# Designing an antibody Fv against CesT

The target is the Tir chaperone family protein CesT from Pseudomonas.

Target sequence: MMDSQAVDTQAFLDAFMTLMQECAMPLFEEARTYAQGAGLEVRLELHGAEKASPGLCLLVNYPDGQLEHGFNSCCITAEPSLQKVLHEDFYSDSNQRRVQRGKLASINQMVLHTRLATFFQTAFGLQPDYIAKQHPTGFW

Starting Fv, with heavy (H:) and light (L:) chains each numbered sequentially: VH: EVKLVESGGGLVKPGGSLKLSCTASGITISDYYMSWVRQIPEKRLEWVASISMTGITYYPDSVKGRFTISRDNVRNILYLQMSSLRSEDTALYYCARGYSFNYWGQGTLVTVSS VL: DIVMTQAAFSNPVTLGTSASISCRSTKSYSTSVNFISLYWYLQKPGQSPQLLIYQLSRRASGVPDRFSSSGSGTDFTLRISRVEAEDVGVYYCAQSYGHHYTFGGGTKLEIK

Here is the predicted structure of the unmutated complex.
């Protein structure tokens, strides 16, 4: 019989991976399509899927500026021992990181759209119109 | 407990139109990525439409411009409006829940024939 | 479009032995840096499809651990250890990319 702490950690990971597949992936695929249409270099990576702390990252850079620019990243990572989700953005040109922790419920459409809109504005000065149209009353 | 029930299939002539419904219970469809997938009996499955939780729609080239996915969140119903129907659109049409298609209805048959 | 290819039939299997079902894609995937949205579905006779595997290798809820899936590049395999009578049906692989899905043609698993 697994102890209750091991069961709680596995339940958290299962719920996290379900939210990654059913919520985050569709939104990050929208973001990938948007970035490709804007002429940017983009990858979508699932890190550590077999590890205790899996994560999903969107990595975006200018198409021909690898020597002058690096990849910016927008990531969601599990912290199962804390029962938390790590929201982390990295901006290569400024070497700035922004980190927030939340519960599993922080993986939702409003939070992820807000993060993605902020990410594209901060990294590239872009305002993804597809996000603004989905929140016509001014999504925070 | 979760139940997806498709309806609205039937016989239609080429060039005609038909609107399919998927009535959901036990879930709120606006919480899920929702799709329509069709199957010629005992043949290949083909994805034909999706609607994201935020209302963005996606279609393969084979049906783009002819099919429209939509939903009524108050009544908890997913729709597929089909127009300019062709004989190759003859299939059993399933609604499916989630980005992974993790739950499927029983399907509704659409026959396009002269 | 990304094409997924399966053989129409597996070799018939004896109950309790292992089976493998292959799927090939026109898109090449690297497991080291790419998210792989690869799926397996089972359609039992007279039933709707049911999800077995998502994200290449994760089992859907309620799916026994005798089902496993792996692969990279263009080649993917579903393995069924200790085949049971209820495993009879057609197995479909599928992939998603950019919100578009494509299915393989299905592989029928037959019991001797």
């Amino acid at each position: 019989m697994m102890d209750s702490q091991a069961v709680d950690t596995q339940a958290f990971l299962d719920a996290f991976m379900t939210l990654m597949q059913e919520c985050a992936m569709p939104l990050f695929e929208e973001a990938r399509t948007y970035a490709q249409g804007a002429g940017l270099e983009v990858r979508l990576e699932l890190h550590g899927a077999e590890k205790a702390s899996p994560g999903l990252c969107l990595l975006v850079n200018y198409p021909d500026g690898q020597l002058e620019h690096g990849f910016n990243s927008c990531c969601i990572t599990a912290e199962p021992s804390l029962q938390k989700v790590l929201h982390e953005d990295f901006y290569s040109d400024s070497n700035q990181r922004r980190v927030q922790r939340g519960k599993l419920a922080s993986i939702n459409q409003m939070v992820l759209h807000t993060r993605l809109a902020t990410f594209f504005q901060t990294a590239f000065g872009l305002q993804p119109d597809y996000i603004a149209k989905q929140h016509p009353t001014g999504f925070w | 407990e979760v139940k997806l029930v498709e309806s609205g299939g039937g016989l239609v002539k080429p060039g005609g139109s038909l609107k399919l419904s998927c009535t959901a219970s036990g879930i709120t469809i606006s919480d899920y990525y929702m799709s329509w997938v069709r199957q010629i009996p005992e043949k290949r499955l083909e994805w034909v439409a999706s609607i994201s939780m935020t209302g963005i729609t996606y279609y393969p080239d084979s049906v783009k411009g002819r099919f429209t996915i939509s939903r009524d969140n108050v009544r908890n119903i997913l729709y597929l409006q089909m127009s300019s129907l062709r004989s190759e659109d003859t299939a059993l049409y399933y609604c499916a829940r989630g980005y992974s298609f993790n739950y499927w209805g029983q399907g509704t048959l659409v026959t396009v024939s002269s | 479009d990304i094409v997924m290819t399966q053989a129409a039939f597996s070799n018939p299997v004896t109950l309790g032995t292992s089976a493998s079902i292959s799927c090939r894609s026109t898109k090449s995937y690297s497991t080291s840096v790419n998210f792989i949205s690869l799926y397996w579905y089972l359609q039992k006779p007279g039933q709707s499809p049911q999800l077995l595997i998502y994200q290449l290798s994760r089992r859907a809820s309620g799916v026994p651990d005798r089902f496993s899936s792996s692969g990279s590049g263009t080649d993917f395999t579903l393995r069924i250890s200790r085949v049971e009578a209820e495993d009879v049906g057609v197995y479909y692989c599928a992939q998603s990319y950019g919100h578009h899905y494509t299915f393989g043609g299905g592989t029928k698993l037959e019991i001797k």

All structures and binding outcomes here are computed predictions, and none has been measured.

## Round 1: H:Y33->I and L:Y54->Q

H:Y33->I replaces a tyrosine resting on the target's P26, and L:Y54->Q replaces one lying against its Q21. Is this variant predicted to bind worse than the starting design?

Yes, far worse, and the model finds no reliable pose. Flat aromatic rings may suit these helical surfaces, though either substitution could be responsible. The starting design remains the current lead.

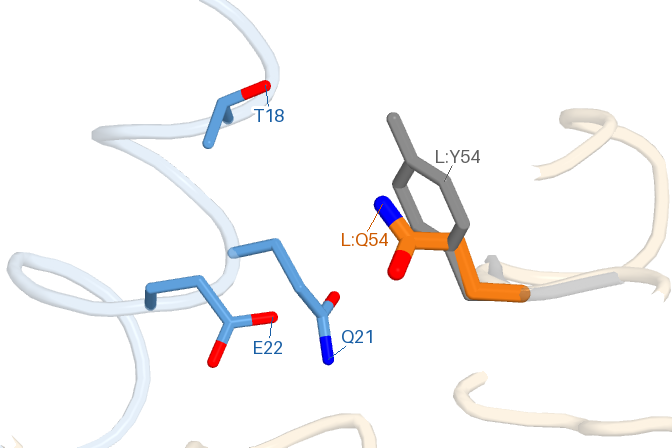
L:Y54->Q near target T18, Q21 and E22, overlaid on the earlier pose, with the old side chain gray, the new one orange and target residues blue. Dashes in these pictures mark polar contacts in a single prediction; a bond that most other predictions lack is treated as absent in the text.

## Round 2: H:S100->N

H:S100, in CDR-H3, sits against target Q21 and hydrogen-bonds to E22 through both backbone and side chain. Is H:S100->N bad news for predicted binding?

Yes, it suffers badly, and the complex cannot be placed with confidence. Asparagine is also polar, so the likely problem is fit: a small hydroxyl reaches E22 where a larger amide may not sit comfortably.

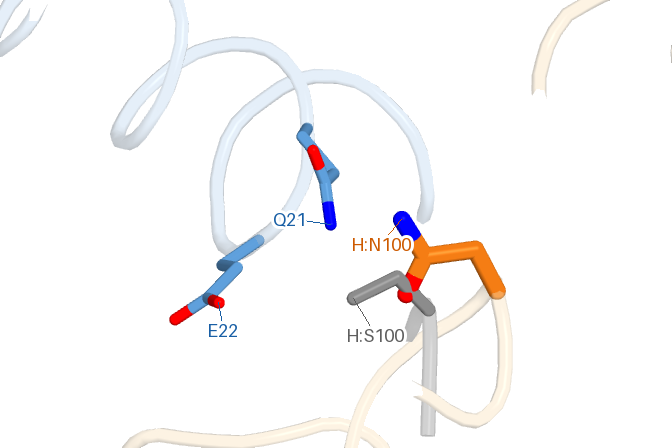
H:S100->N beside target Q21 and E22.

## Round 3: L:N34->G and L:F35->N

In CDR-L1, L:N34 grazes target L44, while L:F35 packs against M25 and L44. Is predicted binding impaired by L:N34->G with L:F35->N?

Not at all; it is enhanced, and this variant becomes the current lead. L:G34 only brushes L44 and E45, and L:N35 brushes L46. Elsewhere, H:T54 leaves Q109 and L:Y97 loses its hydrogen bond to R32. These contacts do not explain the gain. The loop may settle more easily with less bulk, but neither substitution can be credited alone.

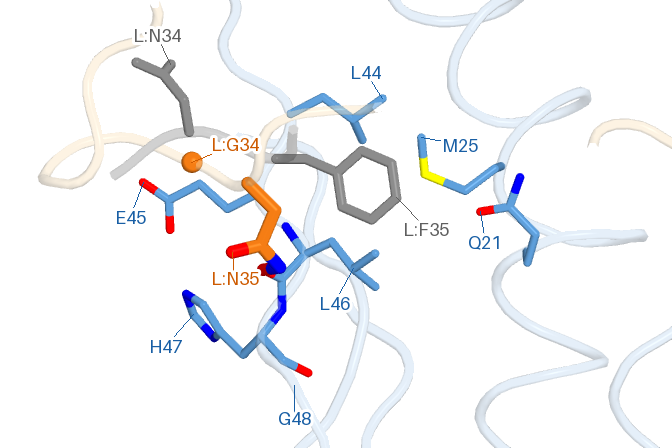
L:N34->G and L:F35->N near target M25, L44, E45 and L46.

## Round 4: L:H99->F

L:H99, in CDR-L3, hydrogen-bonds to the backbone of target P26 and lies against P26 and E29. Does L:H99->F make the modelled binding better?

No, it is much worse than the current lead's, with no dependable pose. Phenylalanine keeps a ring but lacks histidine's nitrogens, so it probably leaves a backbone carbonyl without a partner and puts a greasy surface beside a glutamate.

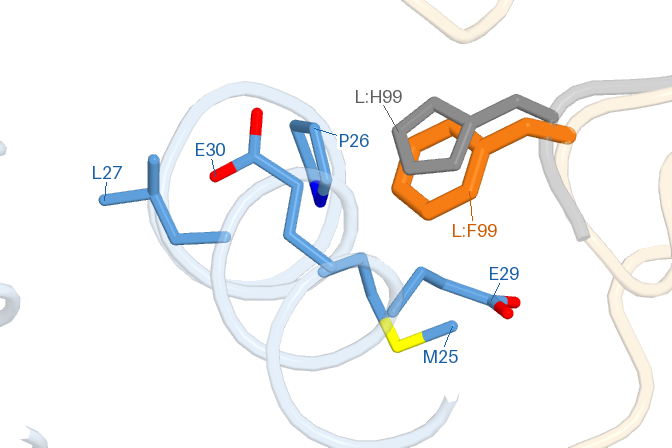
L:H99->F near target P26, E29 and E30, overlaid on the earlier pose.

## Round 5: H:G98->R and H:Y99->H

In CDR-H3, H:G98 just reaches target E22. H:Y99 hydrogen-bonds to E22 through its backbone and spreads over E22, M25 and P26. In the model, do H:G98->R and H:Y99->H tighten or loosen the complex?

They loosen it greatly, leaving its arrangement uncertain. Arginine might seem a natural partner for E22, but it could crowd a position that held only glycine. Histidine also offers less surface to M25 and P26. The two effects cannot be separated here.

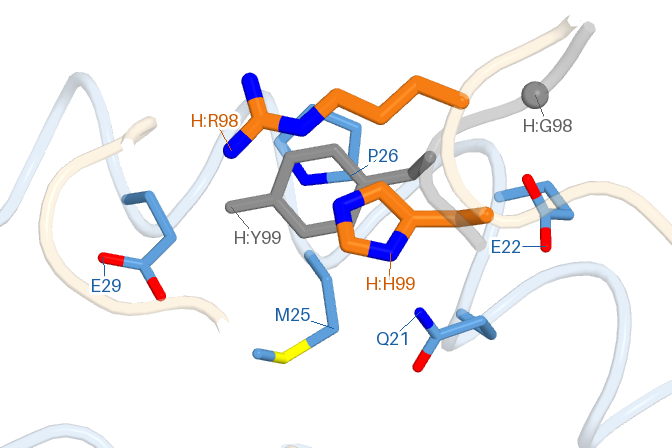
H:G98->R and H:Y99->H near target E22, M25 and P26, overlaid on the earlier pose.

## Round 6: L:Y39->N

L:Y39, in CDR-L1, makes a hydrogen bond to target Q21. Is predicted binding gained or reduced with L:Y39->N?

Reduced, and sharply. L:N39 has no lasting contact with the target, and L:R58 loses its salt bridge to D14, although H:T54 regains Q109. Asparagine can form hydrogen bonds, but it is probably too short to deliver one to Q21.

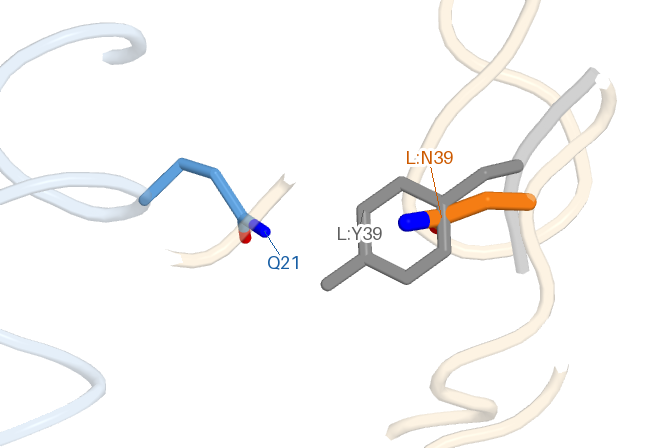
L:Y39->N beside target Q21.

## Round 7: L:G34->K

The current lead's L:G34 lightly touches target L44 and E45. Is the L:G34->K variant expected to bind worse?

Yes, worse, so glycine stays. The lysine merely skims L46 and forms no salt bridge with E45. Glycine's flexibility may serve this loop better than a long, charged side chain without a partner.

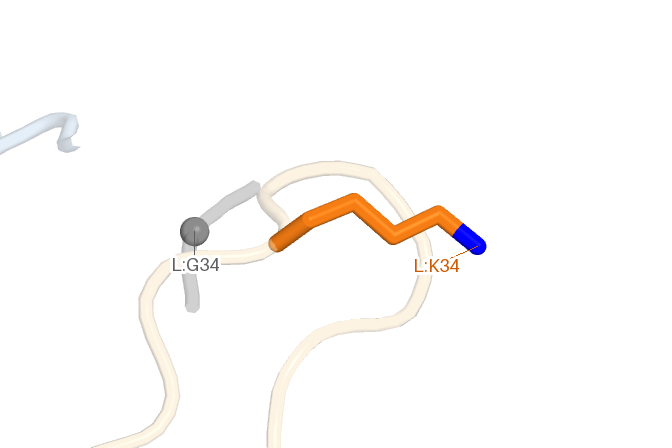
L:G34->K, with the old binder overlaid on the new pose and no target residue close enough to draw.

## Round 8: H:I29->L

H:I29, in CDR-H1, has no steady contact with the target. Is H:I29->L bad news for predicted binding?

No, good news: it rises, and this variant becomes the current lead. The leucine makes no steady contact either, and the salt bridge from L:R58 to D14 disappears. The contacts offer no explanation, though a change in the loop's internal packing is possible.

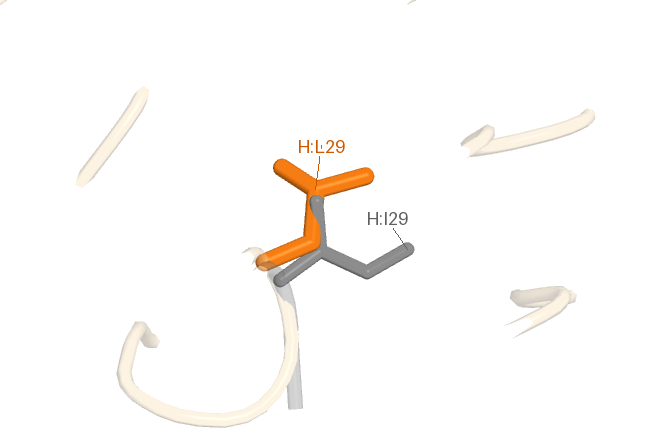
H:I29->L, with no target residue close enough to draw.

## Round 9: H:Y99->Q and L:Y54->F

H:Y99 covers target E22, M25 and P26, with a backbone hydrogen bond to E22, and L:Y54 leans on Q21. Is modelled binding impaired by H:Y99->Q with L:Y54->F?

Yes, severely, and no convincing pose emerges. L:Y54->F removes only a hydroxyl, whereas H:Y99->Q removes a whole ring from the methionine and proline surface. That makes the latter the likelier cause, though the pairing cannot prove it.

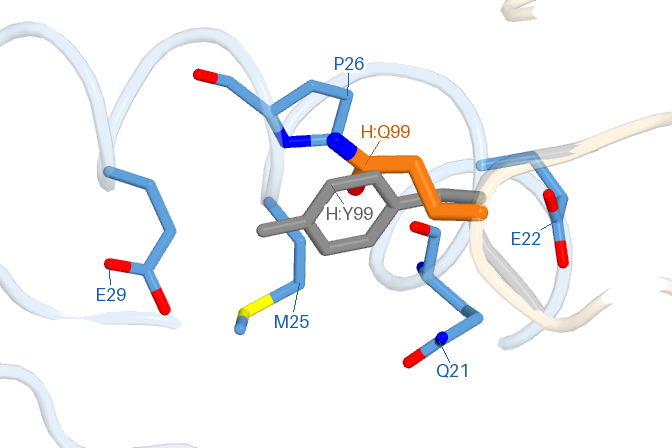
H:Y99->Q near target E22, M25 and P26, overlaid on the earlier pose.

## Round 10: H:Y99->I and L:G98->L

H:Y99 still lies across E22, M25 and P26, while L:G98, in CDR-L3, hydrogen-bonds through its backbone to target E29. Do H:Y99->I and L:G98->L improve predicted binding?

No, it falls far below the current lead's, and the model cannot settle on a pose. Isoleucine is hydrophobic but may not reproduce tyrosine's broad face. Leucine could also push the CDR-L3 backbone away from E29.

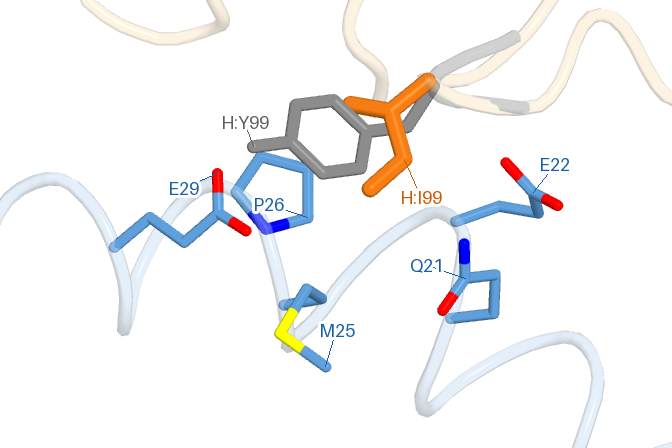
H:Y99->I near target E22, M25 and P26.

## Round 11: H:S100->R and L:Y97->Q

H:S100 touches target Q21 and hydrogen-bonds to E22. L:Y97, in CDR-L3, rests on R32 and hydrogen-bonds to Q36. Do H:S100->R and L:Y97->Q tighten or loosen the computed complex?

They loosen it markedly, and no trustworthy pose remains. As with asparagine in round 2, arginine may be too large for the serine's place, despite a charge that complements E22. Losing the ring against R32 may also contribute.

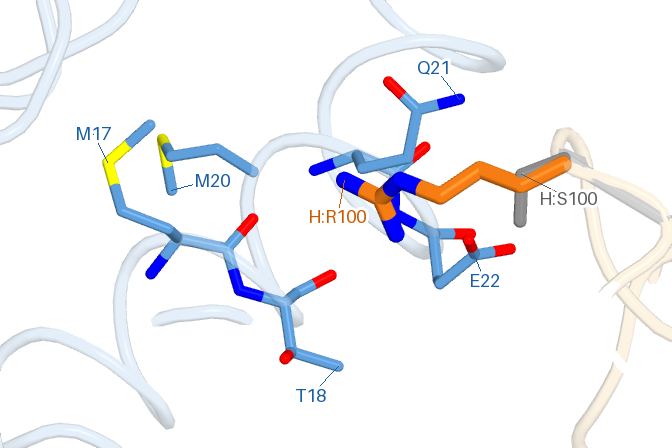
H:S100->R near target T18, Q21 and E22, overlaid on the earlier pose.

## Round 12: L:H99->F

This substitution returns in a design that now carries H:L29. Here L:H99 hydrogen-bonds to the backbone of target P26 and contacts P26, E29 and E30. Is predicted binding gained or reduced with L:H99->F?

Reduced by a wide margin, again without a credible pose. The same result in two backgrounds supports the inference that this acidic patch needs histidine's polar ring.

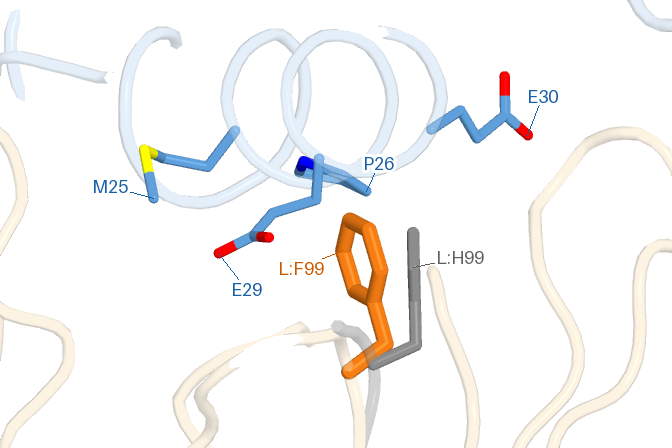
L:H99->F near target P26, E29 and E30, overlaid on the earlier pose.

## Round 13: H:G98->S and L:G98->V

H:G98 grazes target E22, and the backbone of L:G98 hydrogen-bonds to E29. Is the variant with H:G98->S and L:G98->V predicted to bind worse?

Yes, far worse, and its placement is unresolved. Glycine permits turns and close approaches that even modest side chains can obstruct. One or both loops may depend on that, but neither glycine is replaced alone.

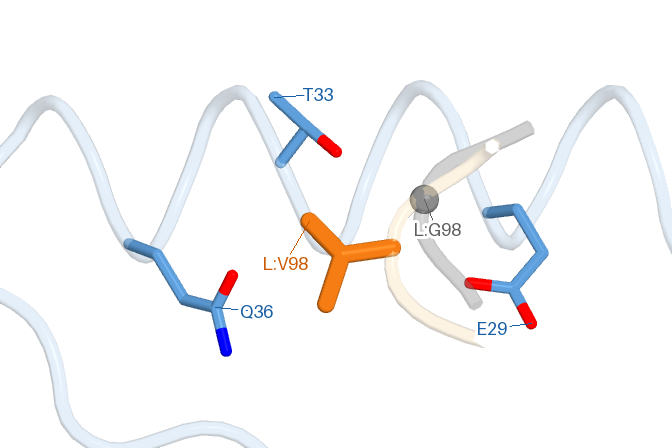
L:G98->V near target E29, T33 and Q36.

## Round 14: L:S30->N and L:R58->Y

L:S30, in CDR-L1, makes no consistent target contact. L:R58, in CDR-L2, rests on M17 and has already lost its salt bridge to D14. Are L:S30->N and L:R58->Y bad news for predicted binding?

No, good news: it rises, and this variant becomes the current lead. L:Y58 keeps M17, adds packing against L46 and G48, and hydrogen-bonds to the G48 backbone. H:Y99 also gains contact with E29, while L:N30 still has no steady partner. Tyrosine plausibly helps by pairing a ring for the hydrophobic patch with a hydroxyl for the backbone, though its effect is not isolated.

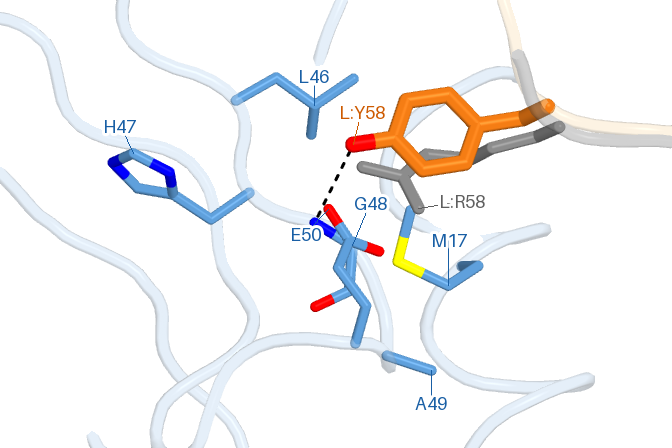
L:R58->Y near target M17, L46 and G48.

## What this target wants from a binder

The best design is the one from round 14, carrying H:I29->L, L:S30->N, L:N34->G, L:F35->N and L:R58->Y. It is predicted to bind far better than the start, with a confidently modelled interface.

Final sequence: VH: EVKLVESGGGLVKPGGSLKLSCTASGITLSDYYMSWVRQIPEKRLEWVASISMTGITYYPDSVKGRFTISRDNVRNILYLQMSSLRSEDTALYYCARGYSFNYWGQGTLVTVSS VL: DIVMTQAAFSNPVTLGTSASISCRSTKSYNTSVGNISLYWYLQKPGQSPQLLIYQLSYRASGVPDRFSSSGSGTDFTLRISRVEAEDVGVYYCAQSYGHHYTFGGGTKLEIK

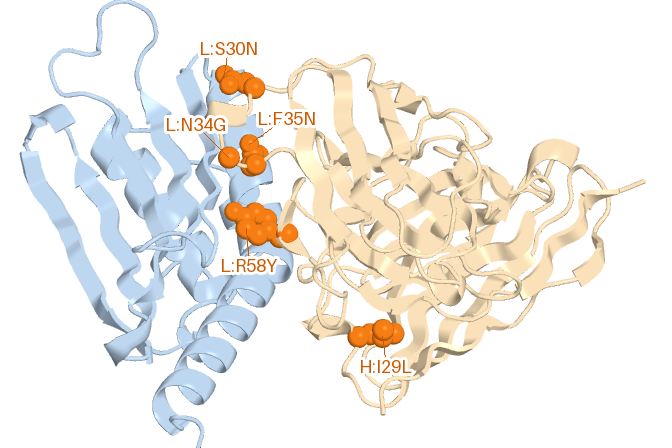
The final complex, with the target pale blue, the binder pale orange and side chains that differ from the start as orange spheres.

The predictions favor a binder that grips the target's helical stretch from Q21 to E30 with precisely sized polar groups. Single substitutions give the clearest evidence, supporting a small hydroxyl at H:S100 for E22, a long hydrogen-bonding side chain at L:Y39 for Q21, and a polar ring at L:H99 for the P26 backbone.

Paired substitutions suggest keeping tyrosines at H:Y99 over M25 and P26, H:Y33 on P26 and L:Y54 on Q21, along with glycine at position 98 of both chains. Around this core, the favored design has L:Y58 spanning M17, L46 and G48, and a flexible L:G34. Its L:N35 now hydrogen-bonds to R32 and packs against L44, while H:T54 hydrogen-bonds to Q134.

The predictions argue against enlarging the small CDR3 residues, shortening L:Y39, making L:H99 nonpolar, or adding a positive charge merely because a glutamate is nearby. The modelled gains come from CDR-L1, CDR-L2 and CDR-H1, with both CDR3 sequences left intact.